The target was a DUF4174 domain-containing protein from Alphaproteobacteria: MRAMGLAVAAMMLAALPAQAGMERFTWANRPLVVLAPDADHPALGEQRAIAEAHAAGFRERDMVVVTLAGDGPVRVDGEPARDVDPAALRARFGVAHDAFRALLVGKDGTVKLSRGESIAADTLFRTIDAMPMRQREMREQGDG

The starting binder was an antibody Fv: VH: EVQLVESGGGLIQPGGSLRLSCAASGFTISNGIMSWVRQAPGKGLEWVSVIINPEPANYADSVKGRFTISRDNSKNTLYLQMSSLRAEDTAVYYCARHLGSGMAYWGQGTMVTVSS VL: DIQMTQSPFTLSASVGDRVTITCRASQSIYYAVNWYQQKPGKAPKLLIYAADNLQSGVPSRFSGSESGTDFTLTISSLQPEDFATYYCQQHMDGDWTFGQGTKVEIK

Heavy- and light-chain residues carry the prefixes H: and L:, target residues carry none, and numbering is sequential along each chain. All structures and binding outcomes were computed from a model of the interface, and none was measured.

The site centred on the target loop and strand running from Asp108 to Arg115. H:Gly100 formed a backbone hydrogen bond with Val111, CDR-L3 hydrogen-bonded to Asp108, Thr110 and Lys112, and L:Asp52 made a salt bridge with Arg115. On one flank, CDR-H2 lay against Thr26 and Trp27. On the other, the light chain covered the stretch from Arg126 to Met133. The starting binder served as the first lead.

Trial 1 combined H:p.Gly32Ala, H:p.His98Arg and L:p.Asp93Glu, and predicted binding moved sharply downward relative to the current lead. L:Asp93 had rested against Met133 and hydrogen-bonded to its backbone, H:His98 had grazed Thr110, and H:Gly32 had made no stable contact. The variant could not be placed reliably, so its contacts offered no explanation.

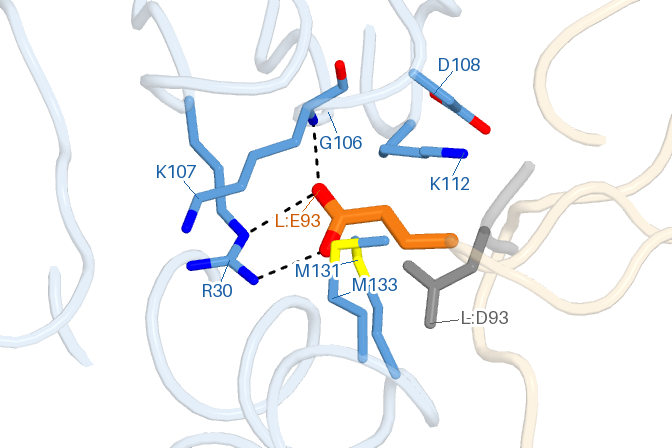
L:p.Asp93Glu is shown near Lys107, Met131 and Met133, with the old side chain gray, the new one orange and target residues blue. These views use one predicted model apiece and draw its polar contacts as dashes; the description keeps to bonds found in a majority of the models.

In trial 2, the binder bearing H:p.Asn31Ala and L:p.Tyr31Met was predicted to engage the target less tightly than the current lead. The alanine in CDR-H1 only brushed Gln19, against which the asparagine had packed. The methionine in CDR-L1 kept the contact with Leu113 and reached Arg115, while hydrogen bonds to Arg126 and Ser114 appeared elsewhere. These additions apparently did not repay the reduced packing at Gln19, the exchange of a rigid ring for a flexible chain, or both.

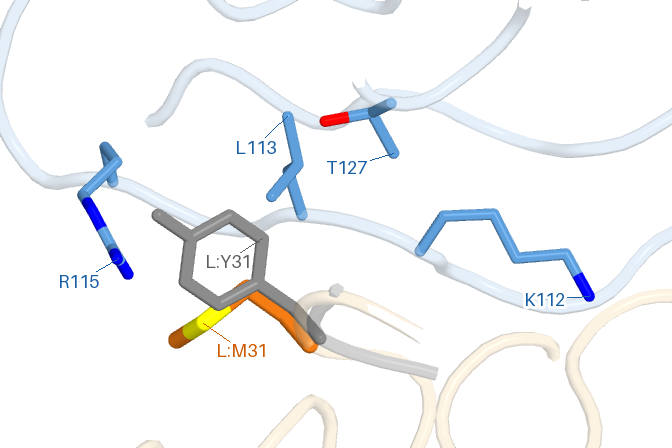
L:p.Tyr31Met is shown with Lys112, Leu113, Arg115 and Thr127.

In trial 3, the computed outcome of H:p.His98Arg with L:p.Asp93Glu was a loss of binding. The arginine packed against Thr110, and the glutamate gained a salt bridge with Arg30 and a hydrogen bond to the Lys107 backbone. However, the binder shifted, separating H:Asn31 from Gln19 and H:Pro56 from Trp27, which may have outweighed the new contacts. The loss was milder than in trial 1, implying that H:p.Gly32Ala had done additional harm there.

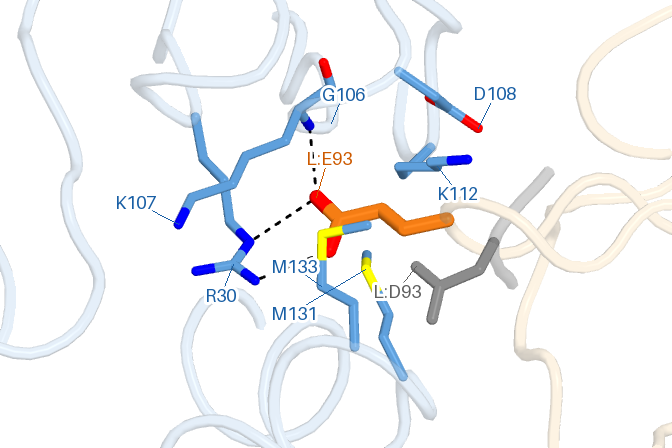
L:p.Asp93Glu is shown with Arg30, Lys107, Met131 and Met133.

Modelling of H:p.Asn53Asp with L:p.Met92Trp, in trial 4, placed the variant below the current lead. The aspartate lost a marginal contact with Glu23, possibly through repulsion between like charges. The tryptophan retained the methionine's contacts with Lys112, Ala130 and Met131 and added Thr127, but the salt bridge from L:Asp52 to Arg115 disappeared. Accommodating the bulky indole may have disturbed the light chain's fit.

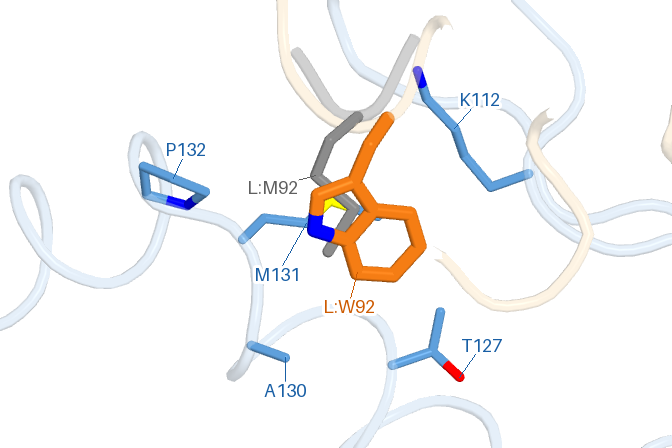
L:p.Met92Trp is shown among Lys112, Thr127, Ala130 and Met131.

After L:p.Ala32Phe and L:p.Tyr49Arg in trial 5, modelled binding fell far below that of the current lead. L:Ala32 had lightly touched Lys112, and the framework residue L:Tyr49 had done the same at Ser114. No dependable complex emerged. A phenyl ring may have crowded the space beside Lys112, and an arginine may have been unwelcome near a strand already bearing Lys112 and Arg115.

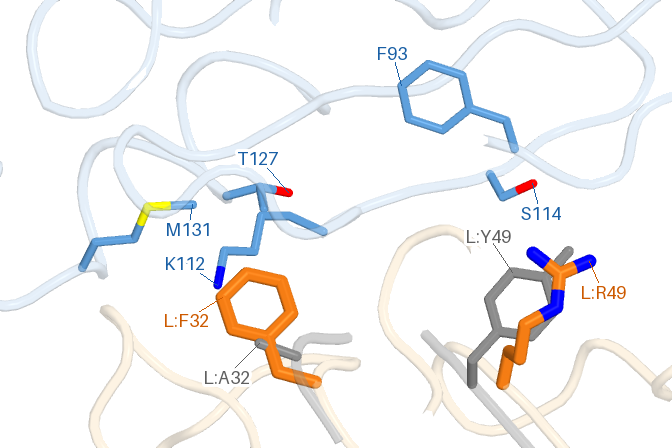
L:p.Ala32Phe and L:p.Tyr49Arg are shown with Phe93, Lys112 and Ser114.

The trial 6 binder, bearing H:p.Ile33Thr, L:p.Ser28Met and L:p.Tyr31Ile, was expected to hold the target far less tightly than the current lead. H:Ile33 had lain against Gly109 and L:Tyr31 against Leu113, whereas L:Ser28 had scarcely reached Ala130. Shrinking both packing residues plausibly removed useful surface, although the variant's placement was too uncertain to confirm this.

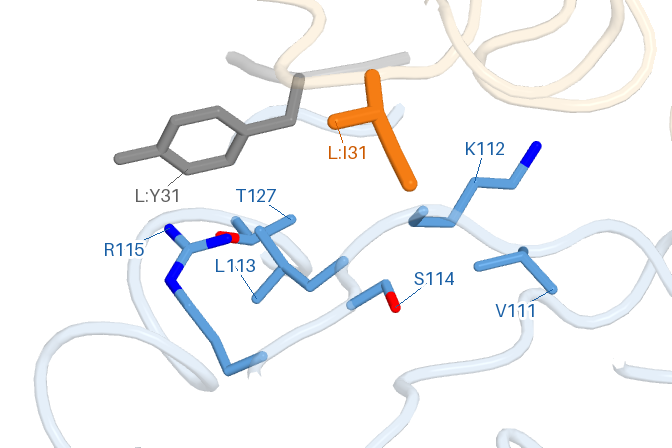
L:p.Tyr31Ile is shown beside Val111 to Arg115 and Thr127.

Trial 7 paired L:p.Tyr31Ile with L:p.Gly94Leu, and the predicted outcome was a large loss of binding. Again no reliable arrangement was found. A β-branched isoleucine may have covered Leu113 less well than the tyrosine ring. Equally, L:Gly94 had sat just within reach of Trp27 and Asp108, where a leucine could have clashed or strained CDR-L3.

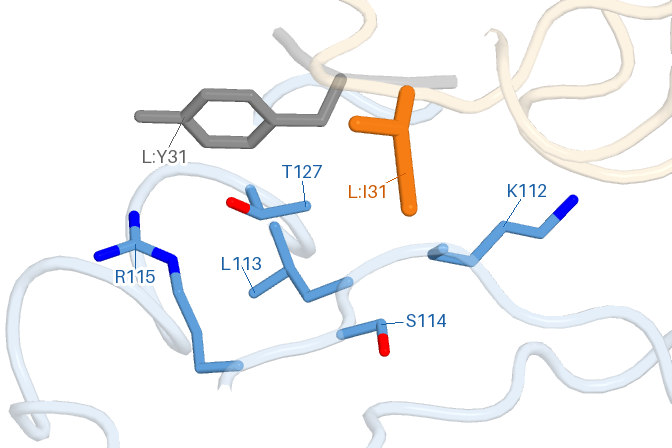
L:p.Tyr31Ile is shown with Lys112, Leu113, Arg115 and Thr127.

In trial 8, evaluation of H:p.Ser30Thr with H:p.Ile52Phe put predicted binding above that of the current lead. Neither serine nor threonine at H:30 made a lasting contact. In CDR-H2, the isoleucine had packed against Thr26 and Asp108, whereas the phenylalanine met Trp27 and Asp108. Aromatic packing against the indole was therefore the likelier cause, though the edits were not separated. L:Tyr31 also gained Thr123, while the H:Asn31 contact with Gln19 and the H:Pro56 hydrogen bond to Trp27 lapsed. Both edits were carried forward.

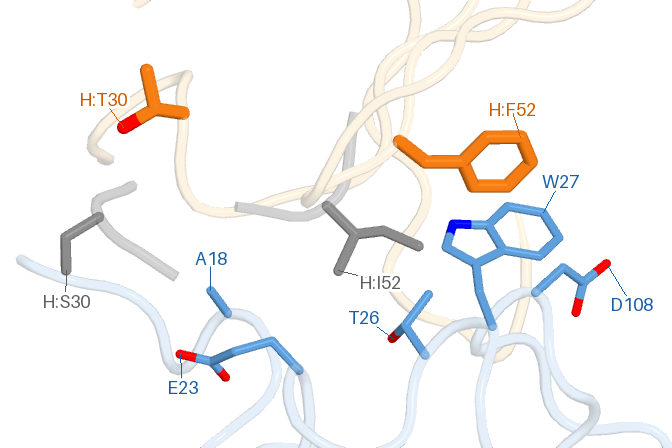
H:p.Ile52Phe and H:p.Ser30Thr are shown with Glu23, Thr26, Trp27 and Asp108.

After H:p.Ile33Thr, L:p.Ala50Asp and L:p.Asp93Leu in trial 9, computed binding dropped steeply from that of the current lead. L:Ala50 had packed against Leu113, a hydrophobic neighbour ill suited to a carboxylate. L:Asp93 had hydrogen-bonded to the Met133 backbone, which a leucine side chain cannot do, and H:Ile33 had skimmed Asp108 and Thr110. Without a trustworthy structure, the loss could not be apportioned.

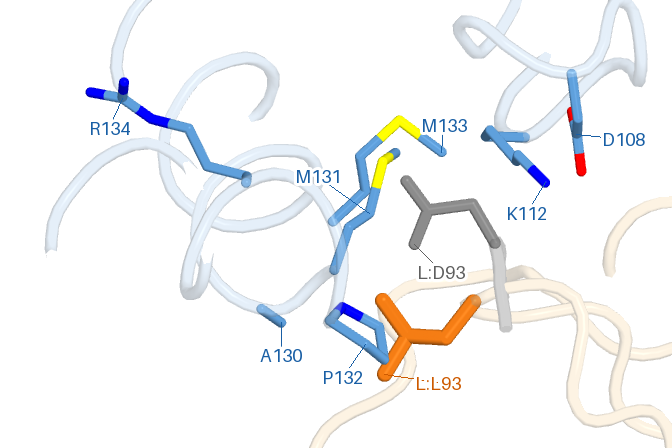
L:p.Asp93Leu is laid onto the earlier design's pose, near Met131, Pro132 and Met133.

In trial 10, the binder bearing H:p.Pro56Gly, L:p.His91Tyr and L:p.Asp93Glu was predicted to engage the target more tightly than the current lead. L:His91 had hydrogen-bonded to Thr110; the tyrosine instead packed against it and bonded to the Val111 backbone, preserving the main-chain bond to Lys112. The longer glutamate kept the aspartate's contacts with Met131 and Met133 and added Pro132. The glycine gave up the proline's packing against Trp27, but the H:Asn53 backbone bonded to Thr26, perhaps because the loop could relax. H:Ser101 also met Val111. No edit could be credited alone, and all three were carried forward.

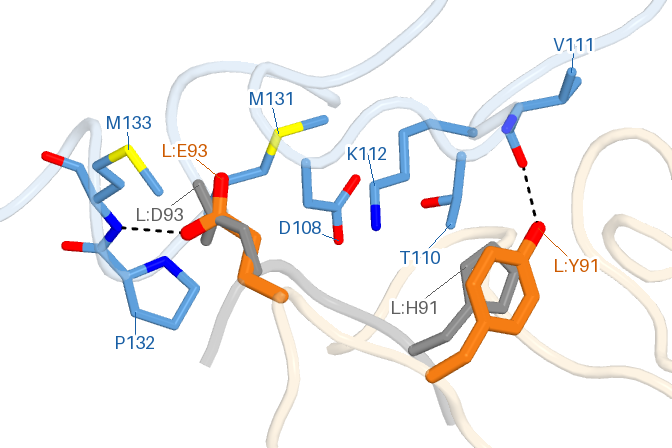
L:p.Asp93Glu and L:p.His91Tyr are shown with Thr110 to Lys112 and Met131 to Met133.

In trial 11, the modelled outcome of H:p.Asn58Tyr with L:p.Tyr31Phe was a severe loss of binding. H:Asn58 had made no persistent contact, and L:Tyr31 had lain against Leu113 with a ring that phenylalanine retains. The variant had no well-defined position on the target, and the former contacts did not explain why.

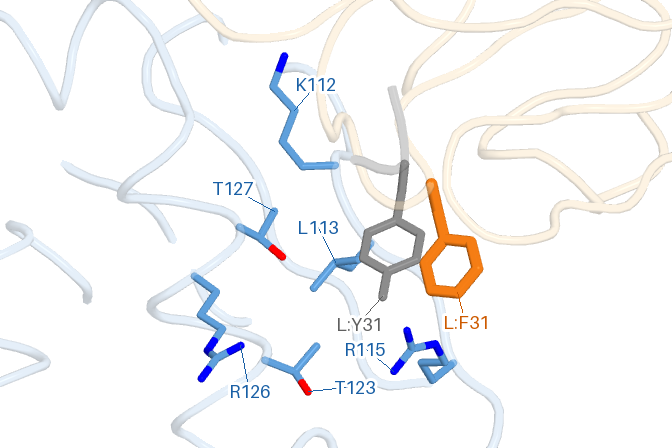
L:p.Tyr31Phe is shown with Leu113, Arg115, Thr123 and Thr127.

Modelling of H:p.Ile33Phe, H:p.His98Arg and L:p.Met92Phe, in trial 12, placed the variant far below the current lead. H:Phe33 met Thr26 and Trp27 in place of Gly109, H:Arg98 formed a salt bridge with Asp108 where the histidine had been unengaged, and L:Phe92 spread beyond Met131 to Lys112, Thr127 and Ala130. Yet the binder shifted, and CDR-H2 lost its packing against Asp108 and its hydrogen bonds to Thr26 and Trp27. As in trial 3, which also included H:Arg98, local gains seemed to come at this loop's expense.

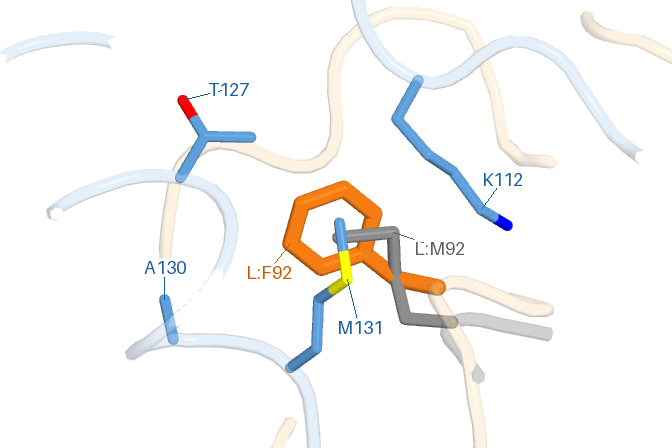
L:p.Met92Phe is shown near Lys112, Thr127, Ala130 and Met131, with the old binder laid onto the new pose.

After H:p.Phe52Ser and L:p.Met92Phe in trial 13, predicted binding moved far downward from the current lead. The complex was not resolved with any certainty. A small polar serine probably could not replace the ring against Trp27 and Asp108, and a rigid phenylalanine may have fitted Met131 less readily than the pliable methionine had.

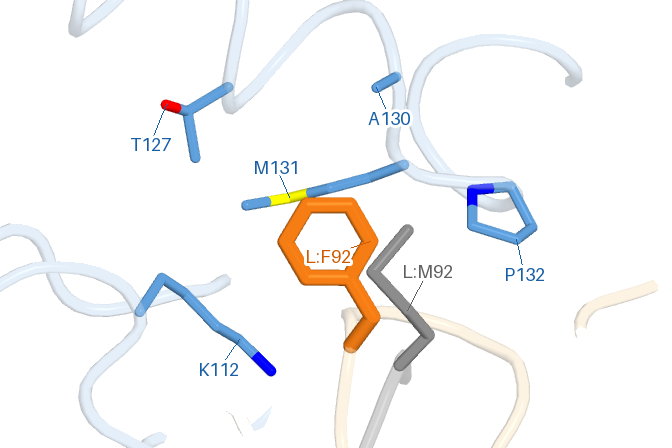
L:p.Met92Phe is shown with Lys112, Ala130, Met131 and Pro132.

The trial 14 binder, bearing L:p.Tyr49Asn, L:p.Asp52Asn and L:p.Glu93Gln, was expected to bind much less tightly than the current lead. L:Tyr49 had grazed Ser114, L:Asp52 had paired with Arg115, and L:Glu93 had lain along Met131 to Met133. The amides kept the shapes of both acids but removed their charge, suggesting an electrostatic cost against this basic surface, although no credible structure was available to check it.

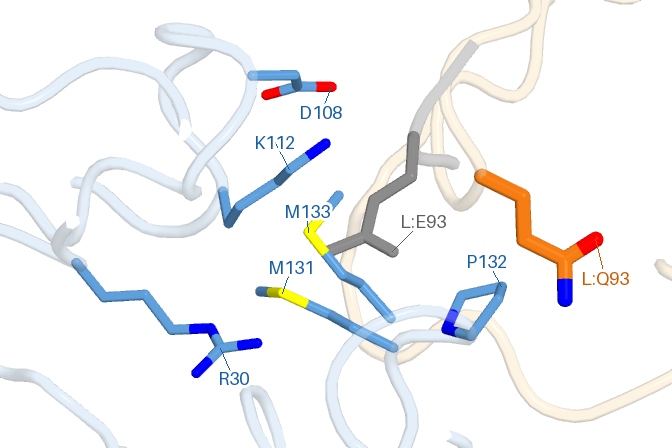
L:p.Glu93Gln is laid onto the earlier design's pose, near Arg30, Lys112 and Met133.

In trial 15, the computed outcome of H:p.Pro54Thr with L:p.Tyr31Phe was a gain in binding over the current lead. The threonine kept the proline's packing against Thr26, added Glu23 and hydrogen-bonded to Trp27, which lost its bond to the H:Glu55 backbone. Neighbouring H:Asn53 also reached Glu23 and now bonded to Thr26 through its side chain. L:Phe31 covered Leu113 as the tyrosine had, so the gain plausibly arose in CDR-H2, and H:p.Asn58Tyr became the likelier source of the loss in trial 11. Both edits of this trial were retained.

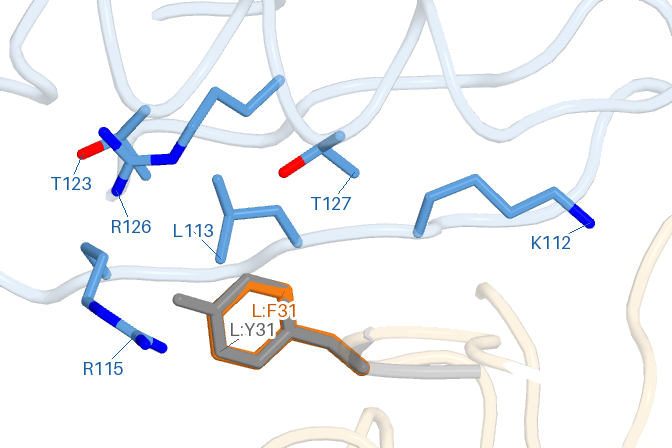
L:p.Tyr31Phe is shown with Leu113, Arg115, Thr123 and Thr127.

The trial 15 design was the best overall, with predicted binding far better than at the start. It carried H:p.Ser30Thr, H:p.Ile52Phe, H:p.Pro54Thr, H:p.Pro56Gly, L:p.Tyr31Phe, L:p.His91Tyr and L:p.Asp93Glu.

Its sequence was: VH: EVQLVESGGGLIQPGGSLRLSCAASGFTITNGIMSWVRQAPGKGLEWVSVIFNTEGANYADSVKGRFTISRDNSKNTLYLQMSSLRAEDTAVYYCARHLGSGMAYWGQGTMVTVSS VL: DIQMTQSPFTLSASVGDRVTITCRASQSIYFAVNWYQQKPGKAPKLLIYAADNLQSGVPSRFSGSESGTDFTLTISSLQPEDFATYYCQQYMEGDWTFGQGTKVEIK

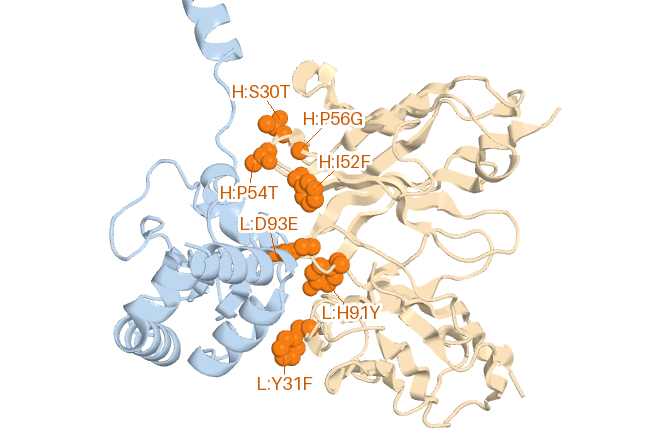
The whole final complex is shown with the target pale blue, the binder pale orange and side chains differing from the start as orange spheres.

The predictions favored a binder that held the central strand and both flanks together. At the centre, they favored hydrogen bonds from H:Gly100 and L:Tyr91 to Val111, an aromatic ring at L:31 over Leu113, and an acid at L:52 opposite Arg115. On the Trp27 flank, they favored an aromatic at H:52 and small polar side chains at H:53 and H:54. On the other flank, the preferred design kept L:Tyr30 against the helix, a flexible methionine at L:92 against Met131, and an acid at L:93 bonded to the Met133 backbone.

Because edits were always tested in groups, the cautions remained inferences. The predictions disfavored aromatics at L:92, arginine at H:98, non-aromatic replacements at L:31, loss of the light-chain acids, and substitution of H:Ile33 or L:Tyr49. Added bulk at H:32, H:58, L:32 or L:94 and a charge at L:50 were likewise associated with losses. Extra contacts, even salt bridges, brought no predicted benefit when the binder shifted and loosened the hold of CDR-H2.